The binder covers a largely hydrophobic, helical face of a YbjN domain-containing protein from Streptomycetaceae, together with the edge of a neighbouring strand. It is a 68-residue minibinder with five strands and one helix, and its fifth strand pairs with that edge through backbone hydrogen bonds.

Target sequence: MTTTWLDFTSLLVKTLGPESVEVDTEKGTTMTAVFEQSLKLSDGTTKKRYQDLHFEYDGENADWIAVTSFIGPADRIDIPALLAFLGEDWKLPAVVVDEQLALRHHFGLPETDGGKGTEAVNKEVLDKAFASAVVVGSLADFLEAHIMEQDEE

Starting binder: SKFEYEEEIIGGRLLIRLFIPKDVLAKVFGDPNAKSDLEIIIRQISDRIFLVTIERDGESLEITWRRN

This is the structural model for those sequences.
């Protein structure tokens, strides 16, 4: 028995707030969540940034969540060059979805037995979801800014 | 030169290191100004706070993700 998609989405709504999470009621297996970041600028002040992260669940037999963050139009990437590096231990898959290049990371939903140890299970779910989101979101945001505007920083 | 992803737990806290060589940045991601490798370090510094350090060209950028 594993954590359900409903358990996960409910937990993320509680953590981020209902205004930051949009669950797709038509598919029932996708959700978009907005994550807040605090950037420390060189003058010591902080700037808030927001990043959309996309979560997807297969629904049947799926114990895995895919987290996706978009970079930009795929036609701005040298795909043959990207493929040349994928065989060199690339562990963070790049995918093309609807002509957009994106980064994708997967994490497993933990086992549960009807809610026993709920706080520990929830902590594990949140740790995994945030770690995955931080990885794909931080890198995708950096690459998006670099590719689209060509003036990073 | 290859892309690296390392994930480990130290002292019950998550540590992730992501490394992108400059030739990957230049060729694949269209960064013609890449003069150094990119390193991203994600540290869980408390139960609720993840610190992301991005190092490039001797400069560091810090980003904090906070879990409520």
């Amino acid at each position: 028995m594993t954590t359900t998609w409903l358990d996960f989405t409910s937990l993320l709504v509680k953590t981020l707030g209902p205004e930051s999470v949009e669950v797709d009621t038509e598919k029932g297996t996708t959700m978009t969540a907005v994550f807040e970041q605090s950037l420390k600028l060189s003058d010591g002040t902080t700037k808030k940034r927001y990043q959309d992260l996309h979560f997807e669940y297969d629904g049947e037999n799926a114990d895995w969540i895919a987290v996706t963050s978009f970079i930009g139009p795929a036609d701005r990437i040298d795909i043959p060059a990207l493929l040349a590096f994928l065989g060199e231990d690339w562990k963070l898959p790049a995918v093309v979805v609807d002509e957009q290049l994106a980064l994708r990371h997967h994490f497993g939903l933990p086992e549960t037995d009807g809610g026993k140890g709920t706080e520990a299970v929830n902590k594990e779910v949140l740790d995994k979801a945030f770690a995955s989101a931080v990885v794909v979101g931080s890198l995708a945001d950096f690459l998006e800014a670099h590719i689209m505007e060509q003036d990073e920083e | 030169s290859k892309f690296e992803y390392e994930e480990e737990i130290i002292g019950g806290r998550l540590l992730i290191r992501l490394f992108i060589p400059k030739d990957v940045l230049a060729k694949v991601f269209g960064d013609p100004n890449a003069k150094s490798d990119l390193e991203i370090i994600i540290r869980q510094i408390s139960d609720r706070i993840f610190l992301v350090t991005i190092e490039r060209d001797g400069e560091s950028l810090e980003i904090t993700w906070r879990r409520n």

All structures and binding outcomes here are computed, not measured. Each mutant carries replacements in the binder and is compared with its parent, the best design so far.

## Gly30Leu and Val52Thr

Together, Gly30Leu and Val52Thr are predicted to weaken binding. In the parent, Gly30 lies in a loop without lasting target contact, and Val52 on strand 4 grazes target Val134 and Ser138. The mutant cannot be placed reliably, so lost loop flexibility and an unwelcome hydroxyl are only possible explanations.

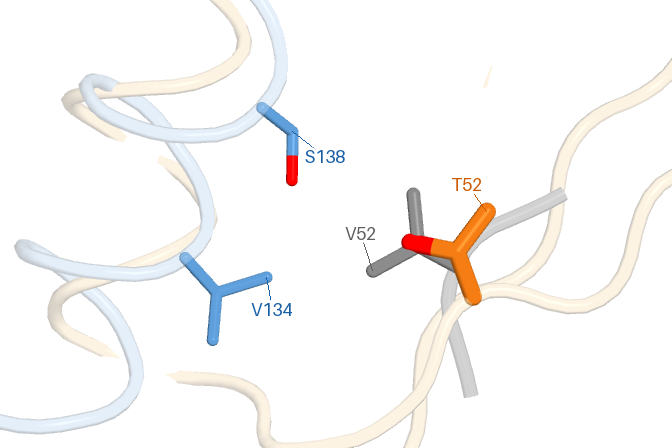
Val52Thr laid onto the parent's pose, with the old side chain gray, the new one orange, and target Val134 and Ser138 blue. The close-ups each come from a single predicted structure, whose polar contacts are dashed; a bond that most other predictions lack is treated as absent in the text.

## Leu18Met and Trp65Tyr

Leu18Met with Trp65Tyr leaves predicted binding about the same. On strand 2, Met18 keeps target Leu139 and adds Val135. On strand 5, Tyr65 loses the tryptophan's contacts with target Leu53, Ala133 and Gly137 but hydrogen-bonds to Gln37 and Gln51. Gains may offset losses, and the parent stays.

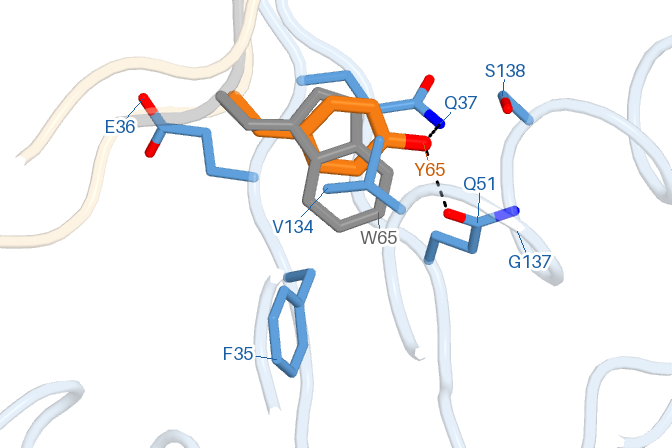
Trp65Tyr among target Phe35, Gln37, Gln51 and Val134.

## Ser1Leu and Leu38Trp

Combining Ser1Leu and Leu38Trp makes little difference to predicted binding. Either residue at position 1 only brushes target Phe85. On strand 3, Trp38 extends beyond target Phe142 to Leu143 and His146, but the wider footprint brings no evident benefit, and neither replacement is kept.

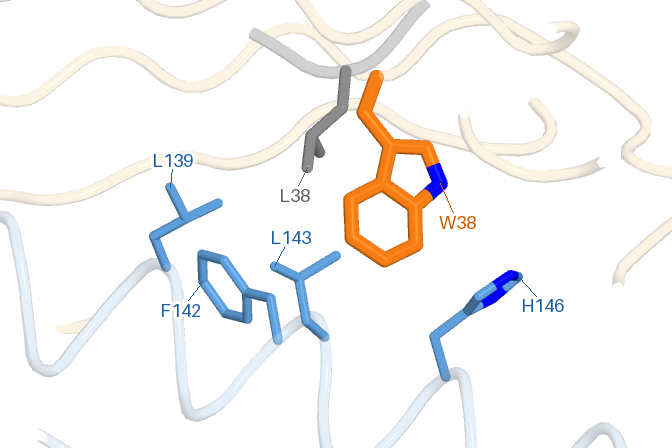
Leu38Trp beside target Phe142, Leu143 and His146.

## Thr64Gln and Trp65Ile

Weaker binding is predicted for Thr64Gln with Trp65Ile. The parent's Thr64 pairs with target Ser38 through its backbone, while Trp65 lies between the target's strands and helix, touching residues including Phe35, Leu53 and Val134. The mutant has no dependable pose. Isoleucine probably underfills the site, though Gln64 may share the blame.

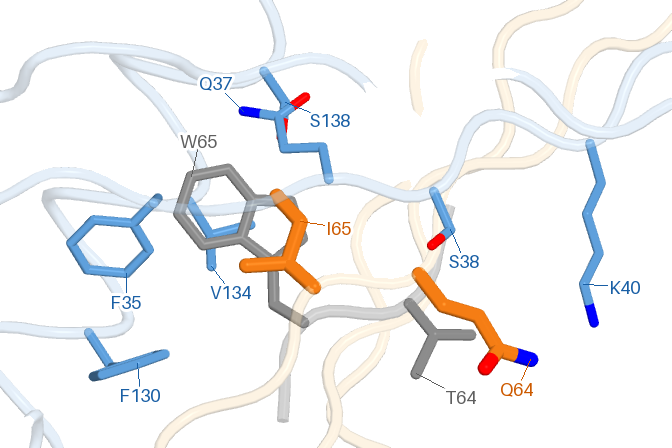
Trp65Ile and Thr64Gln with target Phe35, Gln37, Ser38 and Val134.

## Glu4Arg and Phe50Trp

The mutant carrying Glu4Arg and Phe50Trp is predicted to strengthen binding and becomes the parent. Position 4, on strand 1, has no persistent target contact before or after. On strand 4, Trp50 rests against target Phe130 and Val134, as phenylalanine does. The larger ring may cover them better, but the contacts do not settle which replacement helps.

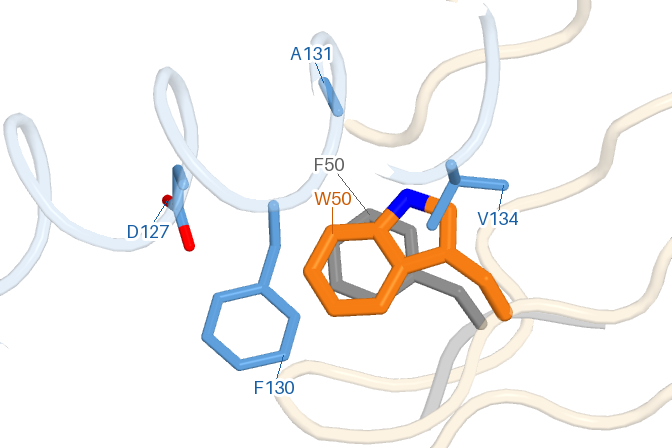
Phe50Trp next to target Phe130, Ala131 and Val134.

## Phe29Leu and Arg67Phe

Phe29Leu and Arg67Phe are predicted to strengthen binding greatly, and both are carried forward. In the binder's helix, position 29 trades target Ile77, Leu143 and Ile147 for His146. Near the C terminus, position 67 gives up target Leu126 and a salt bridge to Asp127, keeps Phe130, and gains Leu16, Phe35 and Val134. An aromatic ring plausibly suits this hydrophobic cluster better than a charge, although neither replacement is tested alone. Elsewhere, binder Arg4 gains a backbone hydrogen bond to target Trp90.

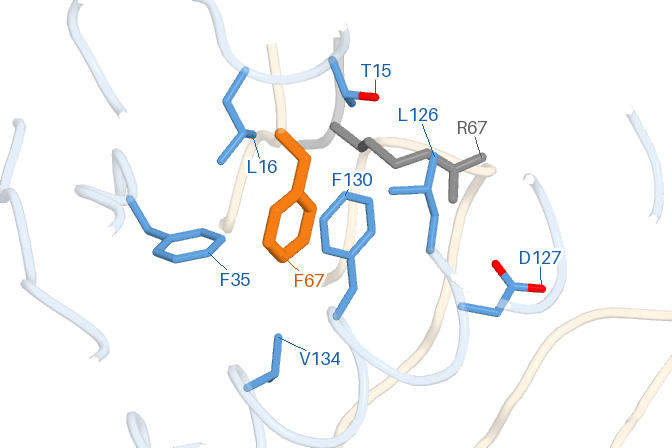
Arg67Phe with target Leu16, Phe35, Asp127, Phe130 and Val134.

## Leu38Tyr

Predicted binding is essentially unchanged by Leu38Tyr, so leucine stays. Tyrosine keeps target Phe142 and adds His146. As with tryptophan here, a ring reaches further without apparent advantage.

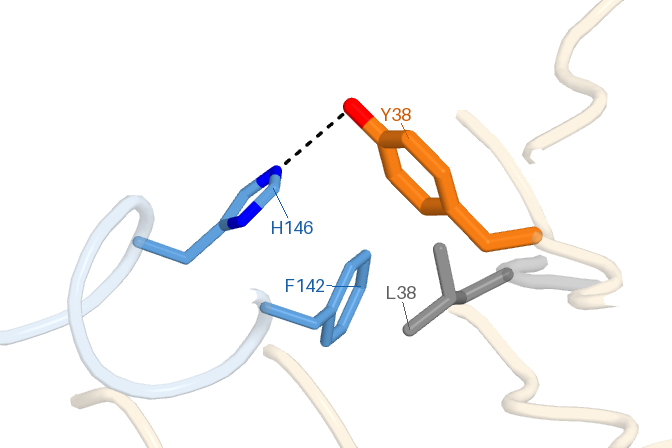
Leu38Tyr alongside target Phe142 and His146.

## Ile20Leu and Ile63Gln

Ile20Leu plus Ile63Gln has no clear effect on predicted binding and is not kept. On strand 2, Leu20 retains target Phe85 and adds Leu139. On strand 5, Gln63 holds target Leu39 but loses Gln37. Both positions seem to allow some variation.

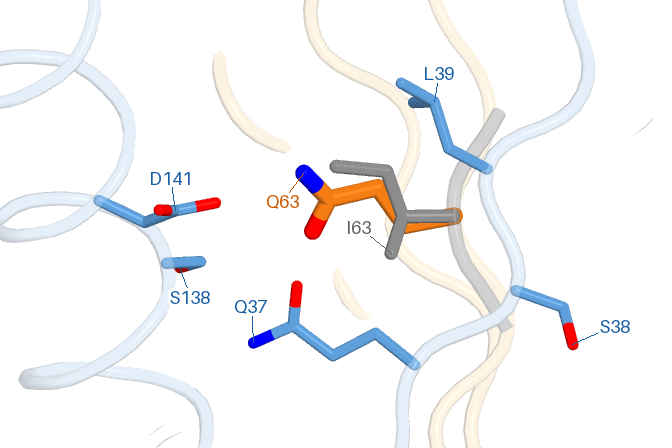
Ile63Gln near target Gln37, Ser38 and Leu39.

## Leu29Tyr and Thr64His

Introducing Leu29Tyr and Thr64His is predicted to weaken binding. Tyr29 adds target Ile77 and Leu143 to its His146 contact, and His64 preserves the backbone bond to target Ser38. Several contacts with target Trp90 disappear, but they also do in the preceding, neutral mutant. The contacts leave this result unexplained.

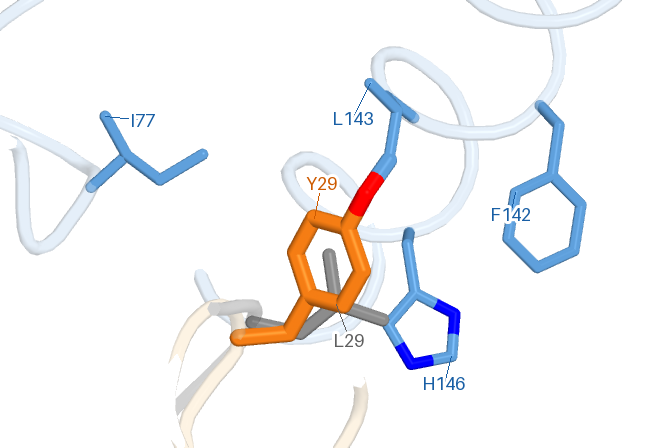
Leu29Tyr among target Ile77, Leu143 and His146.

## Leu18Met

On its own, Leu18Met is predicted to leave binding much as it is. The side chain moves from target Trp90 to Val135, apparently an even exchange of hydrophobic partners. The parent keeps leucine.

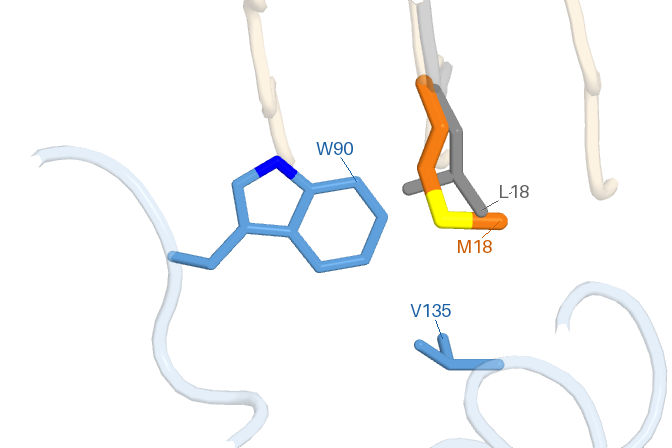
Leu18Met with target Trp90 and Val135.

## Asp31Asn and Arg56Leu

With Asp31Asn and Arg56Leu, predicted binding holds level, and the parent stands. Loop position 31 only skims target Gln150 either way. On strand 4, Leu56 still lies against target Phe142 but cannot make arginine's hydrogen bond to His146, suggesting that this bond is dispensable.

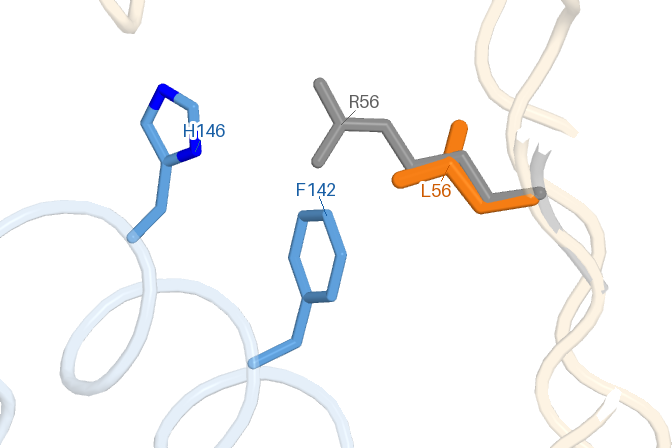
Arg56Leu beside target Phe142 and His146.

## Ile63Ser

Ile63Ser scarcely alters predicted binding and is not adopted. Like glutamine, serine keeps target Leu39 and loses Gln37. This part of the strand probably depends more on backbone pairing than on side-chain bulk.

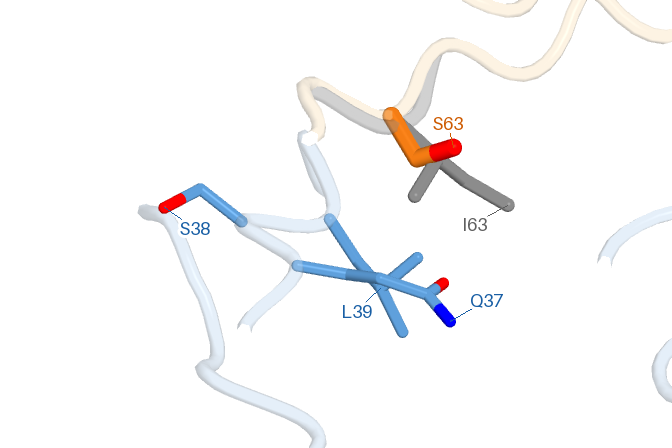
Ile63Ser alongside target Gln37, Ser38 and Leu39.

## Ile40Val and Arg66Lys

The pair Ile40Val and Arg66Lys is predicted to weaken binding. On strand 3, the shorter Val40 no longer holds target Leu139. On strand 5, Lys66 loses the backbone hydrogen bond to target Glu36, which hints at a shift in the strand, since lysine has the same backbone. Either loss could matter.

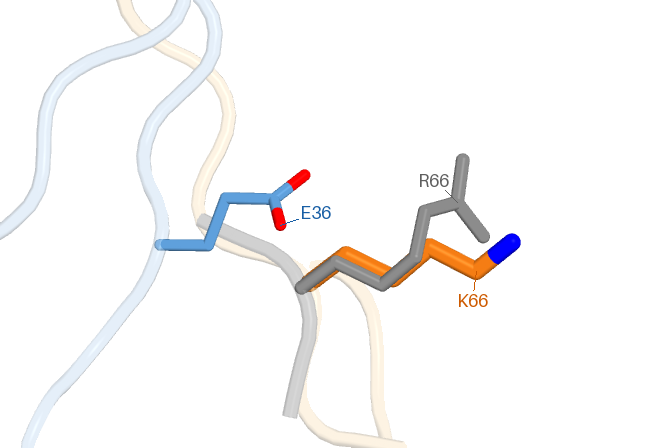
Arg66Lys next to target Glu36.

## Arg48Asn and Trp65Tyr

Binding is predicted to weaken with Arg48Asn and Trp65Tyr. Loop residue 48 loses target Thr15, while Tyr65 again swaps packing against target Leu53, Ala133 and Gly137 for hydrogen bonds. The earlier Tyr65 mutant is neutral, which casts suspicion on Asn48, but its different parent and companion replacement prevent a firm assignment.

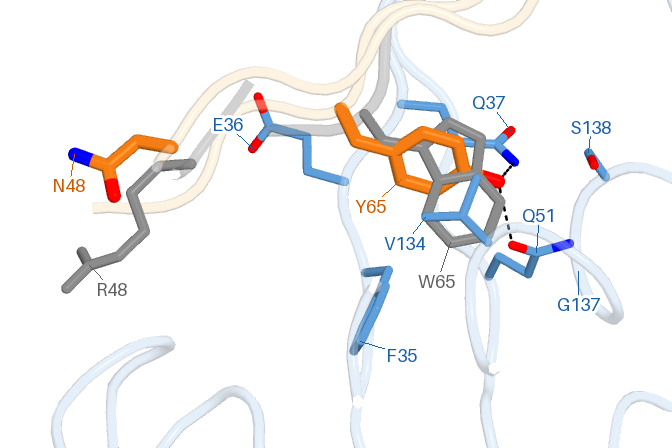
Trp65Tyr and Arg48Asn, shown with target Phe35, Gln37, Gln51 and Val134.

## Phe3Ala

Phe3Ala is predicted to strengthen binding and joins the parent. In the N-terminal loop, phenylalanine touches target Phe85 and Asp89, whereas alanine touches Phe85 and Trp90. Binder Lys2 now forms a salt bridge with target Asp89, so removing the ring may let the loop settle and the charges meet.

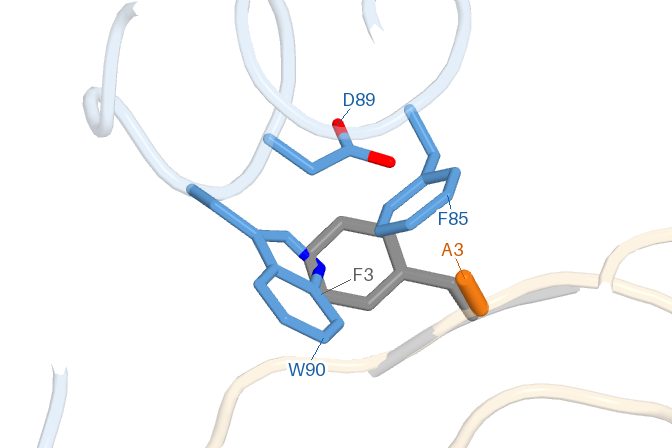
Phe3Ala near target Phe85, Asp89 and Trp90.

## Trp50Val and Arg56Phe

Trp50Val with Arg56Phe is predicted to weaken binding sharply. In the parent, Trp50 covers target Phe130 and Ala131, and Arg56 leans on target Phe142. No trustworthy pose emerges for the mutant. Because leucine at 56 appears tolerated, losing the large ring at 50 is the likelier cause, though a poorly fitting Phe56 cannot be excluded.

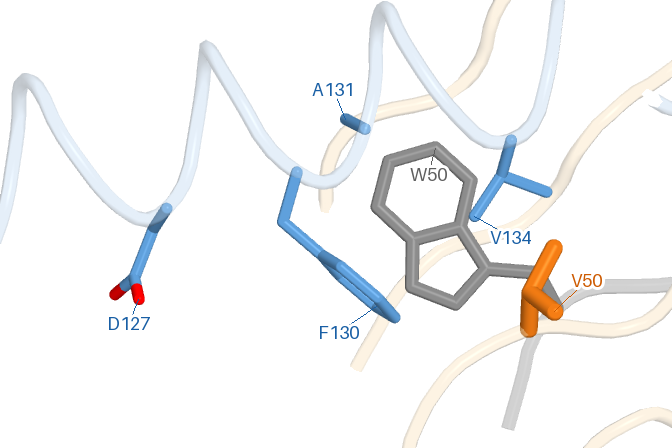
Trp50Val with target Phe130, Ala131 and Val134.

## What the target wants

The best design carries Phe3Ala, Glu4Arg, Phe29Leu, Phe50Trp and Arg67Phe. Its interface is modelled with confidence, and it is predicted to bind far more strongly than the start.

Final binder: SKARYEEEIIGGRLLIRLFIPKDVLAKVLGDPNAKSDLEIIIRQISDRIWLVTIERDGESLEITWRFN

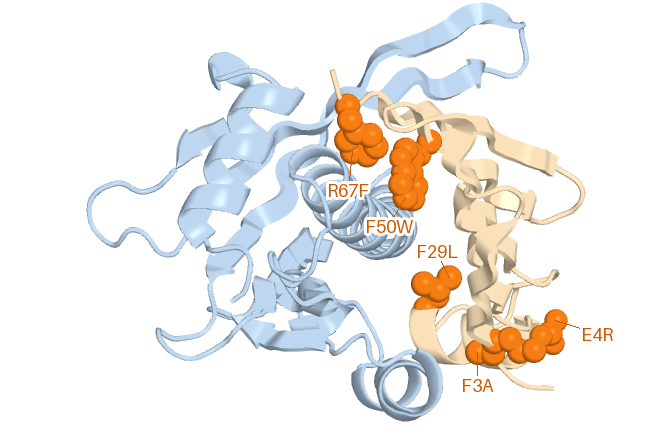
The final complex, with the target pale blue, the binder pale orange, and side chains that differ from the start as orange spheres.

The predictions favor large aromatic side chains around target Phe35, Phe130 and Val134, supplied by binder Trp50, Trp65 and Phe67, although the evidence for each comes from paired replacements. They also favor intact backbone pairing of binder residues 62, 64 and 66 with target Lys40, Ser38 and Glu36, and an aliphatic side chain at 40 long enough to reach target Leu139.

Elsewhere, bulk is less useful. The preferred design has alanine at binder position 3, beside the Lys2 salt bridge, and leucine at 29. Rings at 38 bring no predicted gain, while 18 accepts methionine and 63 accepts polar residues. The predictions argue against small branched residues at 50 or 65, and more tentatively against shortening 40 or 48, disturbing the strand at 66, or making the paired replacements tried at 30 and 52 or at 29 and 64.